# Side-chain swaps in an antibody Fv against an alphaproteobacterial transcriptional repressor

The target was a transcriptional repressor from Alphaproteobacteria: MRDGLTRNETEVLALLRAADGPMSAYQLLSQMQHGPGAVAPPTVYRALKGLEDAGLVRKIETLRAWAAVKTDASGVVVICDDCGTVRTVTAPNLFETLHQSLEAEGFTEARQTIEVHGSCSDCTAGHRA

The starting Fv had heavy (HC) and light (LC) chains, each numbered sequentially: VH: QVQLQESGPGLVKPSQTLSLTCSFSGFSLRSSYHAVGWIRQPSGKGLEWLAHIDGKGNTDYNPSLKSRLTISKDTSKNQVSLKITSVTAADTAVYFCAHMLAGNYDFEYWGQGTLVTVSS VL: DIQMTQSTSSLSASVGDRVTITCRASQSTDAYVNWYQQKPGKAVKLLIYYASVLESGVPSRFSGSGSGTDYTLTISSLQQEDFATYFCQQYYNNQFTFGQGTKLEIK

Computed backbone of the complex, before any changes:
């Protein structure tokens, strides 16, 4: 258990919170490289893992990118293919039902990841100008 | 389950335009998160990147070949096309298309390649 | 001009050996380096991205390391199916540049 974030974790989290959408490790590295003592790729991945373990960021698996957790990390990730917006939709009954089904099969889950690609209401409503 | 398949003419005469099509499944170019690139390999030689196009229609070209290349997409058909004008024997190669995620500058999934021979 | 150099064009090794393939960028950059495997008659396969991250489905005997100009791909215990040509690649200044390839031959 750690009492605070490392310097690199603090910078990565700030970048993700300021971003308009999820960021890849390449994009994070490029924004962290300001001068002498440039940050190496393993350092960025280590910071992302620490932040993910702390529940502060979430990997978007289908995009190979990370986003800051705005609410509960256990929700369904929805991705708008039109505008690129990524949101979390809470669905506790869905996750509980899945958990119970897997227990019935004797499978011990480590984590659940559900990502849905589609079109958000703003993009659907605005498709005709 | 991303899959890509190249198709092309097999044989092209010098000075003509080579046209290639990449048909793919498992992703859509409606999304700005996806891109398709073209890479070629002359016999017994290394790989050479040619161009790529993303879901927003942004394109990038190999600067040494840019004047001869045009990449385009047909989003509704899940297809990307590449044209190479004024071909010579140096354009004989296996041509691959490949998938890239935005912000990740690697080619995660590749087609099997299609051989194009430029010969009189 | 941006170049990726694989100084060894061909290597011979036995099943079980540890093999290291090197790649050098012409400029010291913070650009990512990726590694690919090519076998005759098969699609090219991404092995390692971002210098050291293993692509899903790639056996754990493969690993990548390096920074600056010098990068390596290591196979910790060579298997019969690892006979292939290996390419490094970088992205820098809106260009993708591949190394010449290293052909790995199994004795």

All structures and binding effects described here were computed, and confirming them would take experiments.

## HC Asn104→Asp

Applied to the starting design, the first baseline, HC Asn104→Asp was predicted to strongly disfavor binding. This CDR-H3 asparagine had rested against target Arg64 and hydrogen-bonded to its backbone. The mutant could not be placed reliably on the target. Aspartate lacks the amide's hydrogen-bond donor, which may have mattered more than any attraction to the arginine.

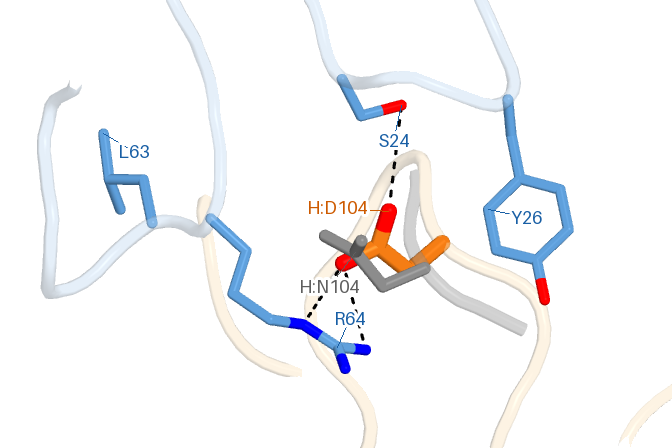
HC Asn104→Asp, with the old side chain in gray, the new one in orange, and target Ser24, Tyr26, Leu63 and Arg64 in blue. In every panel, a dashed line is a polar contact in that particular model; a bond that most other predictions lack is treated as absent in the text.

## HC Tyr33→Lys

The HC Tyr33→Lys mutant's modelled grip was far looser than before. In CDR-H1, the tyrosine had covered target Leu63, Ile79 and Gly84 and hydrogen-bonded to the Gly84 backbone. No dependable complex emerged with lysine, whose flexible, charged side chain probably suited this largely nonpolar patch poorly.

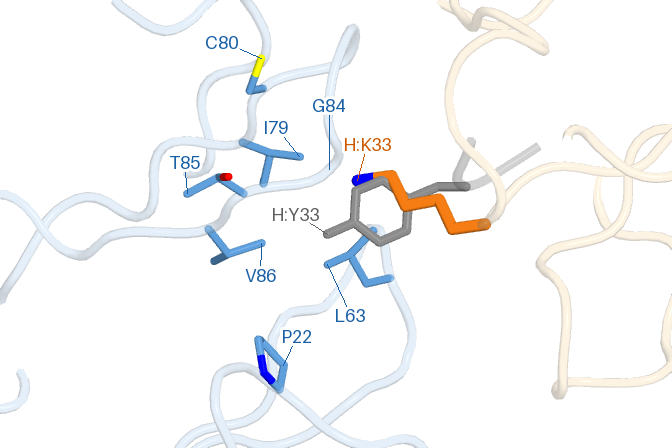
HC Tyr33→Lys beside target Leu63, Ile79 and Gly84.

## HC Ser31→Tyr, Tyr33→Met and Asp106→Tyr

Introduced together, HC Ser31→Tyr, Tyr33→Met and Asp106→Tyr severely impaired predicted binding. HC Ser31 had touched target Asp81, and HC Asp106 in CDR-H3 had formed a salt bridge with target Arg64. The swaps added bulk at HC 31, removed the ring at HC 33 and eliminated the bridging charge. With the mutant's binding mode unresolved, none could be blamed alone.

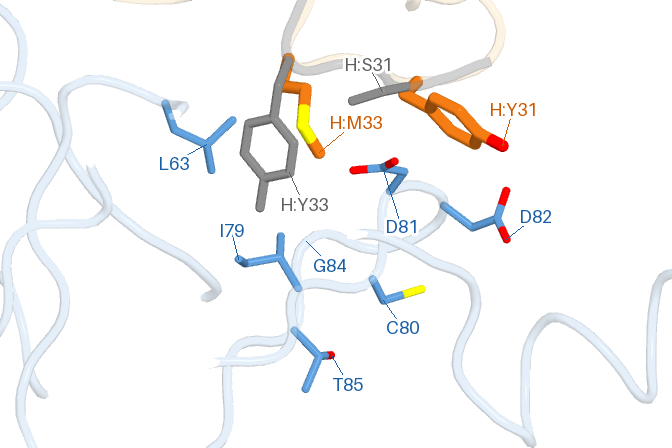
HC Tyr33→Met and Ser31→Tyr near target Leu63, Ile79, Asp81 and Gly84.

## HC Gly103→Asp

With HC Gly103→Asp, the Fv ended up a much weaker predicted binder. The glycine's backbone, in CDR-H3, had hydrogen-bonded to target Ser24. The mutant gave no trustworthy bound structure, but a carboxylate so near the target surface may have been costly to strip of water.

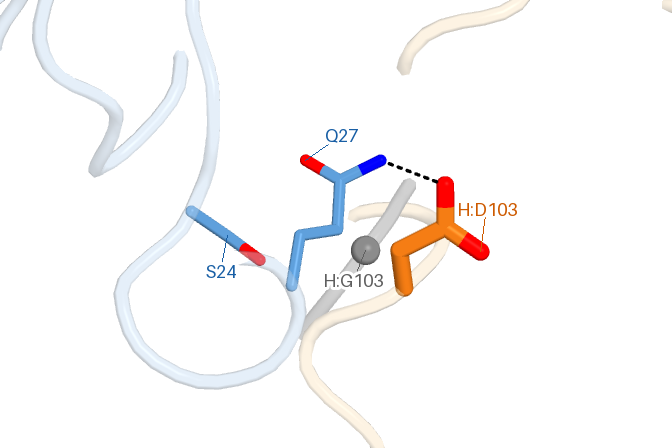
HC Gly103→Asp beside target Ser24 and Gln27.

## HC Tyr33→His

The HC Tyr33→His mutant's affinity was estimated to be higher than the baseline's. Histidine gave up target Ile79 but kept the packing against Leu63 and Gly84 and the hydrogen bond to the Gly84 backbone. Taken with the lysine result, this suggested a preference for a hydrogen-bonding ring, although the contacts did not explain why the smaller one did better. The swap was carried forward.

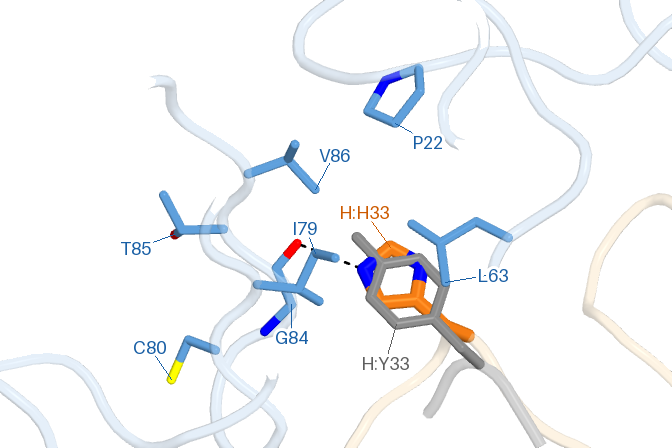
HC Tyr33→His with target Leu63, Ile79 and Gly84.

## LC Ala51→Val

In the model, LC Ala51→Val rendered the Fv stickier toward the target. Neither residue at this CDR-L2 position made a lasting target contact, so the effect was probably indirect. The LC Asp30 backbone gained a hydrogen bond to target Gln33 and LC Tyr50 reached target Trp66, while the LC Tyr32 backbone lost its bond to target Tyr26. This mutant became the baseline.

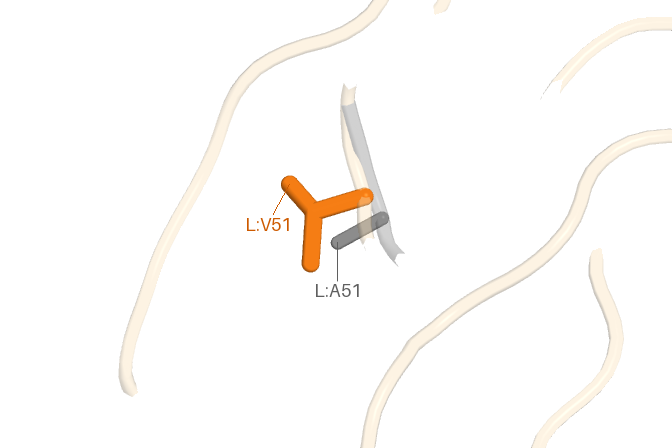
LC Ala51→Val, with no target residue near enough to draw.

## HC Asn104→His with LC Asp30→Ser and Tyr32→Glu

Applied to the baseline, HC Asn104→His with LC Asp30→Ser and Tyr32→Glu was computed to disfavor binding. Histidine preserved the contacts with target Arg64 and added others, including to Ser24 and Leu63. In CDR-L1, however, LC Ser30 lost the aspartate's hold on target Gln33. LC Tyr32 had touched target Ala25, Tyr26, Leu29 and Pro41, whereas glutamate reached only Tyr26. Losing that broad aromatic surface may have outweighed the gains, though the swaps were not separated.

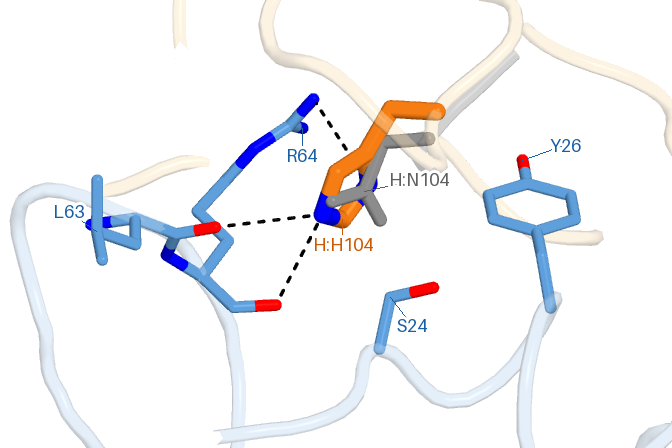
HC Asn104→His among target Ser24, Tyr26, Leu63 and Arg64.

## HC Ser32→Pro with LC Asp30→Ser and Tyr50→Gly

With HC Ser32→Pro, LC Asp30→Ser and LC Tyr50→Gly, the predicted grip was tighter than before. The CDR-H1 proline settled against target Cys83 and Gly84, where serine had made no stable contact. LC Ser30 now hydrogen-bonded to target Gln33 and the Val39 backbone.

Glycine at LC 50 surrendered the tyrosine's packing against target Ala25, Tyr26, Tyr45, Arg64 and Trp66, perhaps letting its neighbors resettle. LC Val51 reached target Pro41, and LC Tyr32 hydrogen-bonded to target Tyr45 instead of the Pro41 backbone. No single swap could be credited, and all three entered the baseline.

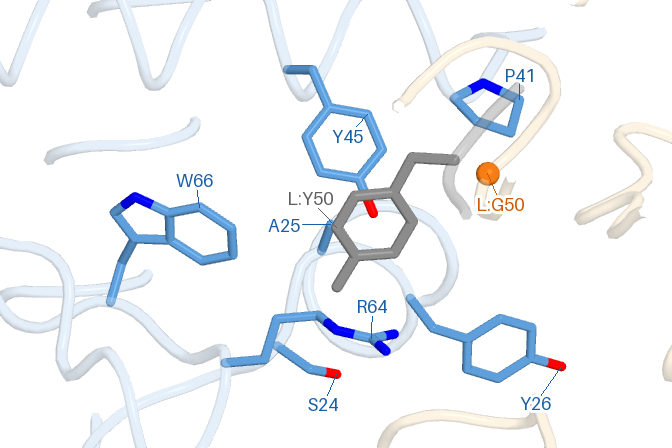
LC Tyr50→Gly with target Ala25, Tyr26, Pro41, Tyr45, Arg64 and Trp66.

## HC Gly103→Asn

Swapped into the baseline, HC Gly103→Asn did not appreciably alter predicted binding. Asparagine kept the backbone hydrogen bond to target Ser24 and added packing against Gln27, while HC Asn104 lost its bond to the target Arg64 backbone. This tolerance suggested that aspartate's earlier penalty came from charge more than size, although the baseline had since changed. Glycine was retained.

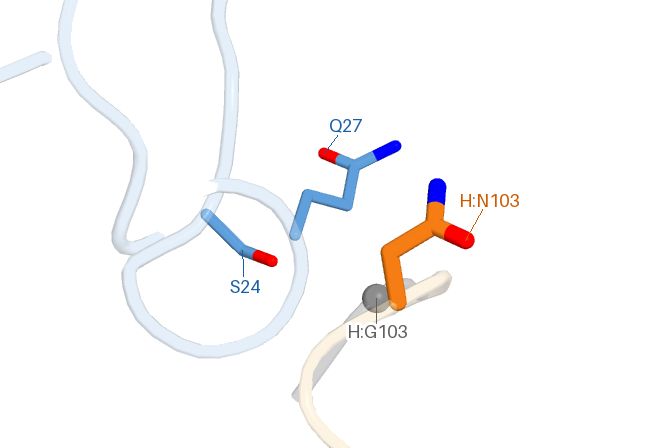
HC Gly103→Asn beside target Ser24 and Gln27.

## HC Glu108→Phe with LC Ala31→Asp and Tyr49→Gln

HC Glu108→Phe, LC Ala31→Asp and LC Tyr49→Gln together left the Fv a weaker predicted binder. The CDR-H3 phenylalanine forfeited a salt bridge to target Arg64, and LC 31 stayed at the interface margin. In the framework, LC Gln49 replaced aromatic packing against target Tyr45 and Arg64 with hydrogen bonds. LC Tyr32 also lost target Pro41 and Tyr45, so poorer light-chain packing was a plausible contributor.

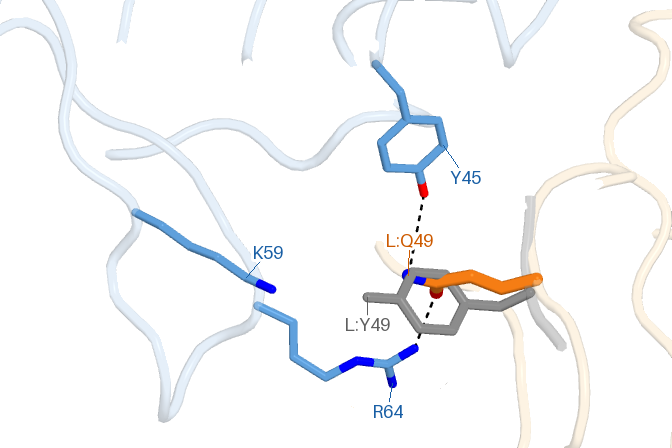
LC Tyr49→Gln near target Tyr45, Lys59 and Arg64.

## HC Asn104→Ile and Asp106→Glu with LC Tyr32→Gly

For the mutant combining HC Asn104→Ile, HC Asp106→Glu and LC Tyr32→Gly, estimated affinity was lower than the baseline's. Glutamate maintained the salt bridge to target Arg64. Isoleucine lay against target Ser24 and Arg64 but could not reproduce the hydrogen bonds to Leu63 and Arg64. Glycine abandoned target Tyr26 and Tyr45 and only grazed Pro41, while LC Tyr91 also left Tyr26. Either the missing amide or the missing ring could have contributed.

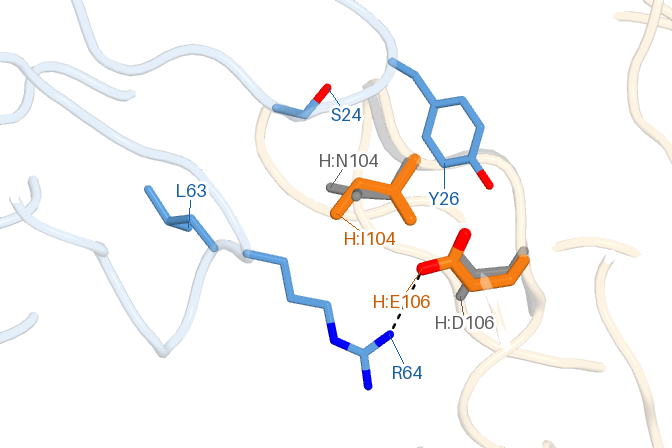
HC Asn104→Ile and Asp106→Glu with target Ser24, Tyr26, Leu63 and Arg64.

## HC Arg30→Lys

As modelled, HC Arg30→Lys made the Fv about as sticky as before. Both CDR-H1 side chains leaned on target Asp82, and lysine added a salt bridge to it. The new bridge brought no evident benefit, perhaps because both residues offered the same charge. Arginine stayed.

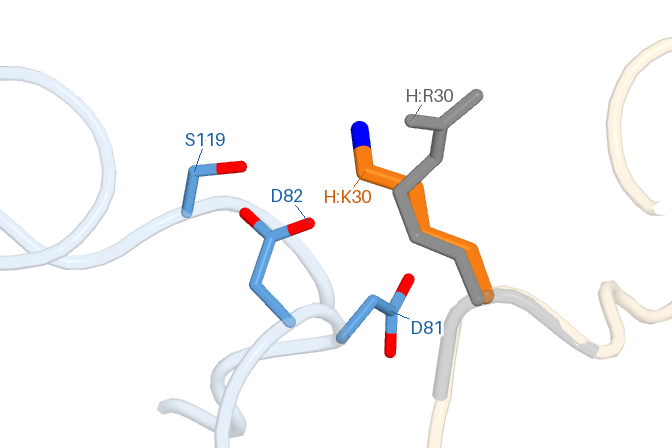
HC Arg30→Lys near target Asp81, Asp82 and Ser119.

## HC Leu101→Ile

Applied to the baseline, HC Leu101→Ile was predicted to disfavor binding. Both isomers contacted target Leu63, but HC Asn104 lost its hydrogen bond to the target Arg64 backbone. Branching nearer the main chain may have shifted CDR-H3. The same bond had disappeared without penalty in HC Gly103→Asn, however, so its loss was an incomplete explanation.

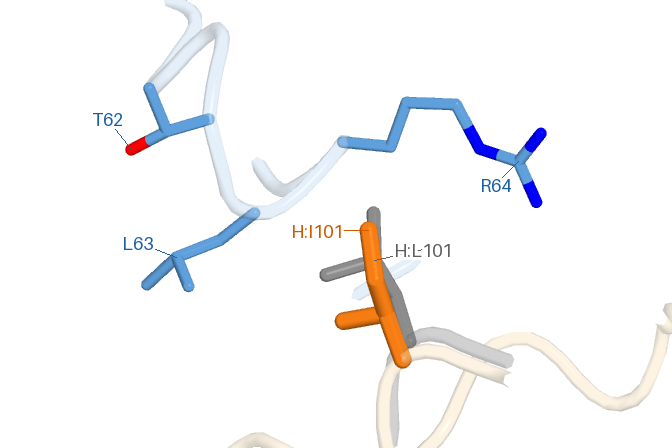
HC Leu101→Ile beside target Thr62, Leu63 and Arg64.

## HC Glu108→Gln

The HC Glu108→Gln mutant's computed grip was neither clearly tighter nor looser, and the baseline stood. Glutamine lost the salt bridge to target Arg64 and scarcely reached it. That bridge appeared dispensable, possibly because HC Asp106 and LC Glu55 also paired with the arginine.

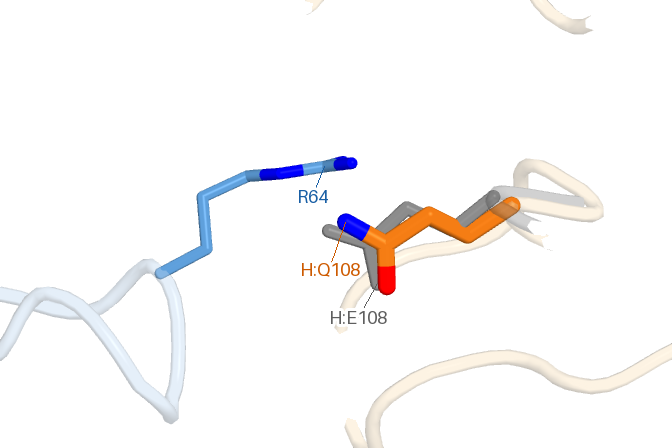
HC Glu108→Gln beside target Arg64.

## LC Ser30→Glu

Swapped into the baseline, LC Ser30→Glu left predicted binding essentially unaltered and was not kept. Serine's hydrogen bonds to target Gln33 and the Val39 backbone gave way to glancing contacts with those residues and their neighbors. The bonds therefore seemed to contribute little overall.

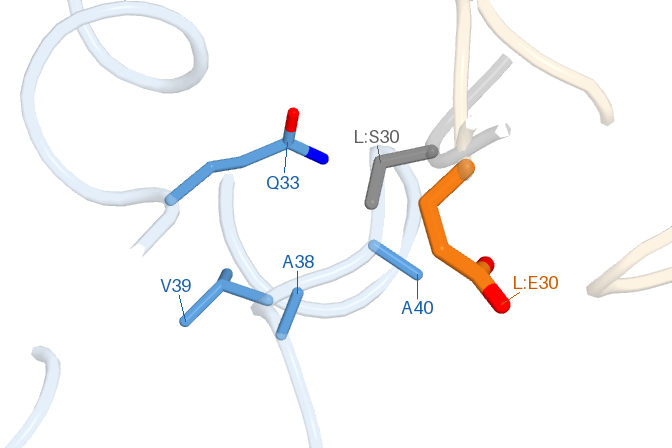
LC Ser30→Glu near target Gln33, Ala38, Val39 and Ala40.

## HC Arg30→Gly, Pro32→Val and Leu101→Phe

With HC Arg30→Gly, Pro32→Val and Leu101→Phe, the Fv was expected to be a weaker binder. Glycine lost target Asp82, valine engaged target Asp81 and Asp82 instead of Cys83 and Gly84, and phenylalanine spread across target Thr62, Leu63 and Arg64. HC His33 gained contacts, yet HC Ser31, His33 and Asn104 lost hydrogen bonds to the backbones of target Asp81, Gly84 and Leu63, respectively. The added packing apparently did not compensate for this rearrangement.

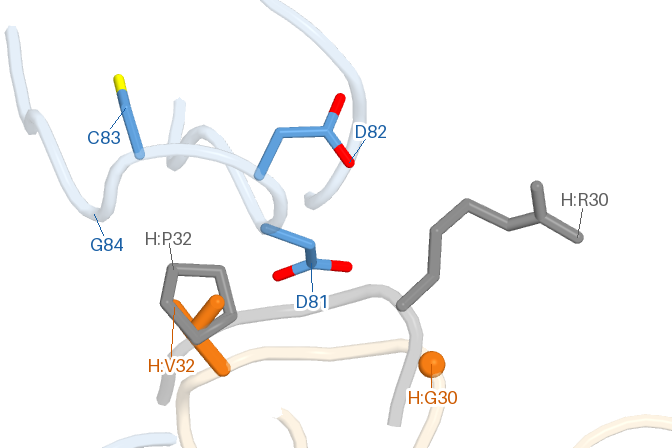
HC Pro32→Val and Arg30→Gly with target Asp81, Asp82, Cys83 and Gly84.

## The resulting design and the target's preferences

The best design carried HC Ser32→Pro and Tyr33→His with LC Asp30→Ser, Tyr50→Gly and Ala51→Val. It was predicted to bind far better than the starting Fv, and its interface was modelled with moderate confidence.

Its sequence was: VH: QVQLQESGPGLVKPSQTLSLTCSFSGFSLRSPHHAVGWIRQPSGKGLEWLAHIDGKGNTDYNPSLKSRLTISKDTSKNQVSLKITSVTAADTAVYFCAHMLAGNYDFEYWGQGTLVTVSS VL: DIQMTQSTSSLSASVGDRVTITCRASQSTSAYVNWYQQKPGKAVKLLIYGVSVLESGVPSRFSGSGSGTDYTLTISSLQQEDFATYFCQQYYNNQFTFGQGTKLEIK

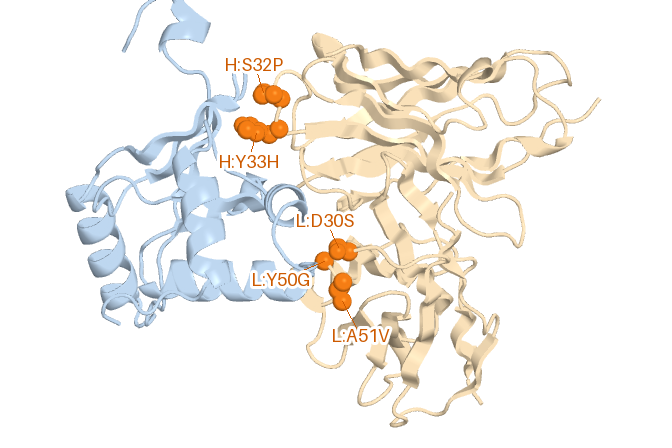
The whole final complex, with the target in pale blue, the Fv in pale orange and the changed side chains as orange spheres.

Around target Leu63 and Gly84, the predictions favored a compact hydrogen-bonding ring at HC 33 and leucine at HC 101. Target Arg64 was served by a neutral hydrogen-bond donor at HC 104, an acid at HC 106 and a tyrosine at LC 49. The surface formed by target Tyr26, Pro41 and Tyr45 appeared to prefer tyrosine at LC 32. Evidence for these last three positions came only from combined swaps. Valine was favored at LC 51 on its own, whereas HC Pro32, LC Ser30 and LC Gly50 were favored as a set.

The predictions tolerated lysine at HC 30, asparagine at HC 103, glutamine at HC 108 and glutamate at LC 30. They argued against aspartate at HC 103 or 104, lysine at HC 33, isoleucine at HC 101 and the combinations that removed the LC Tyr32 ring.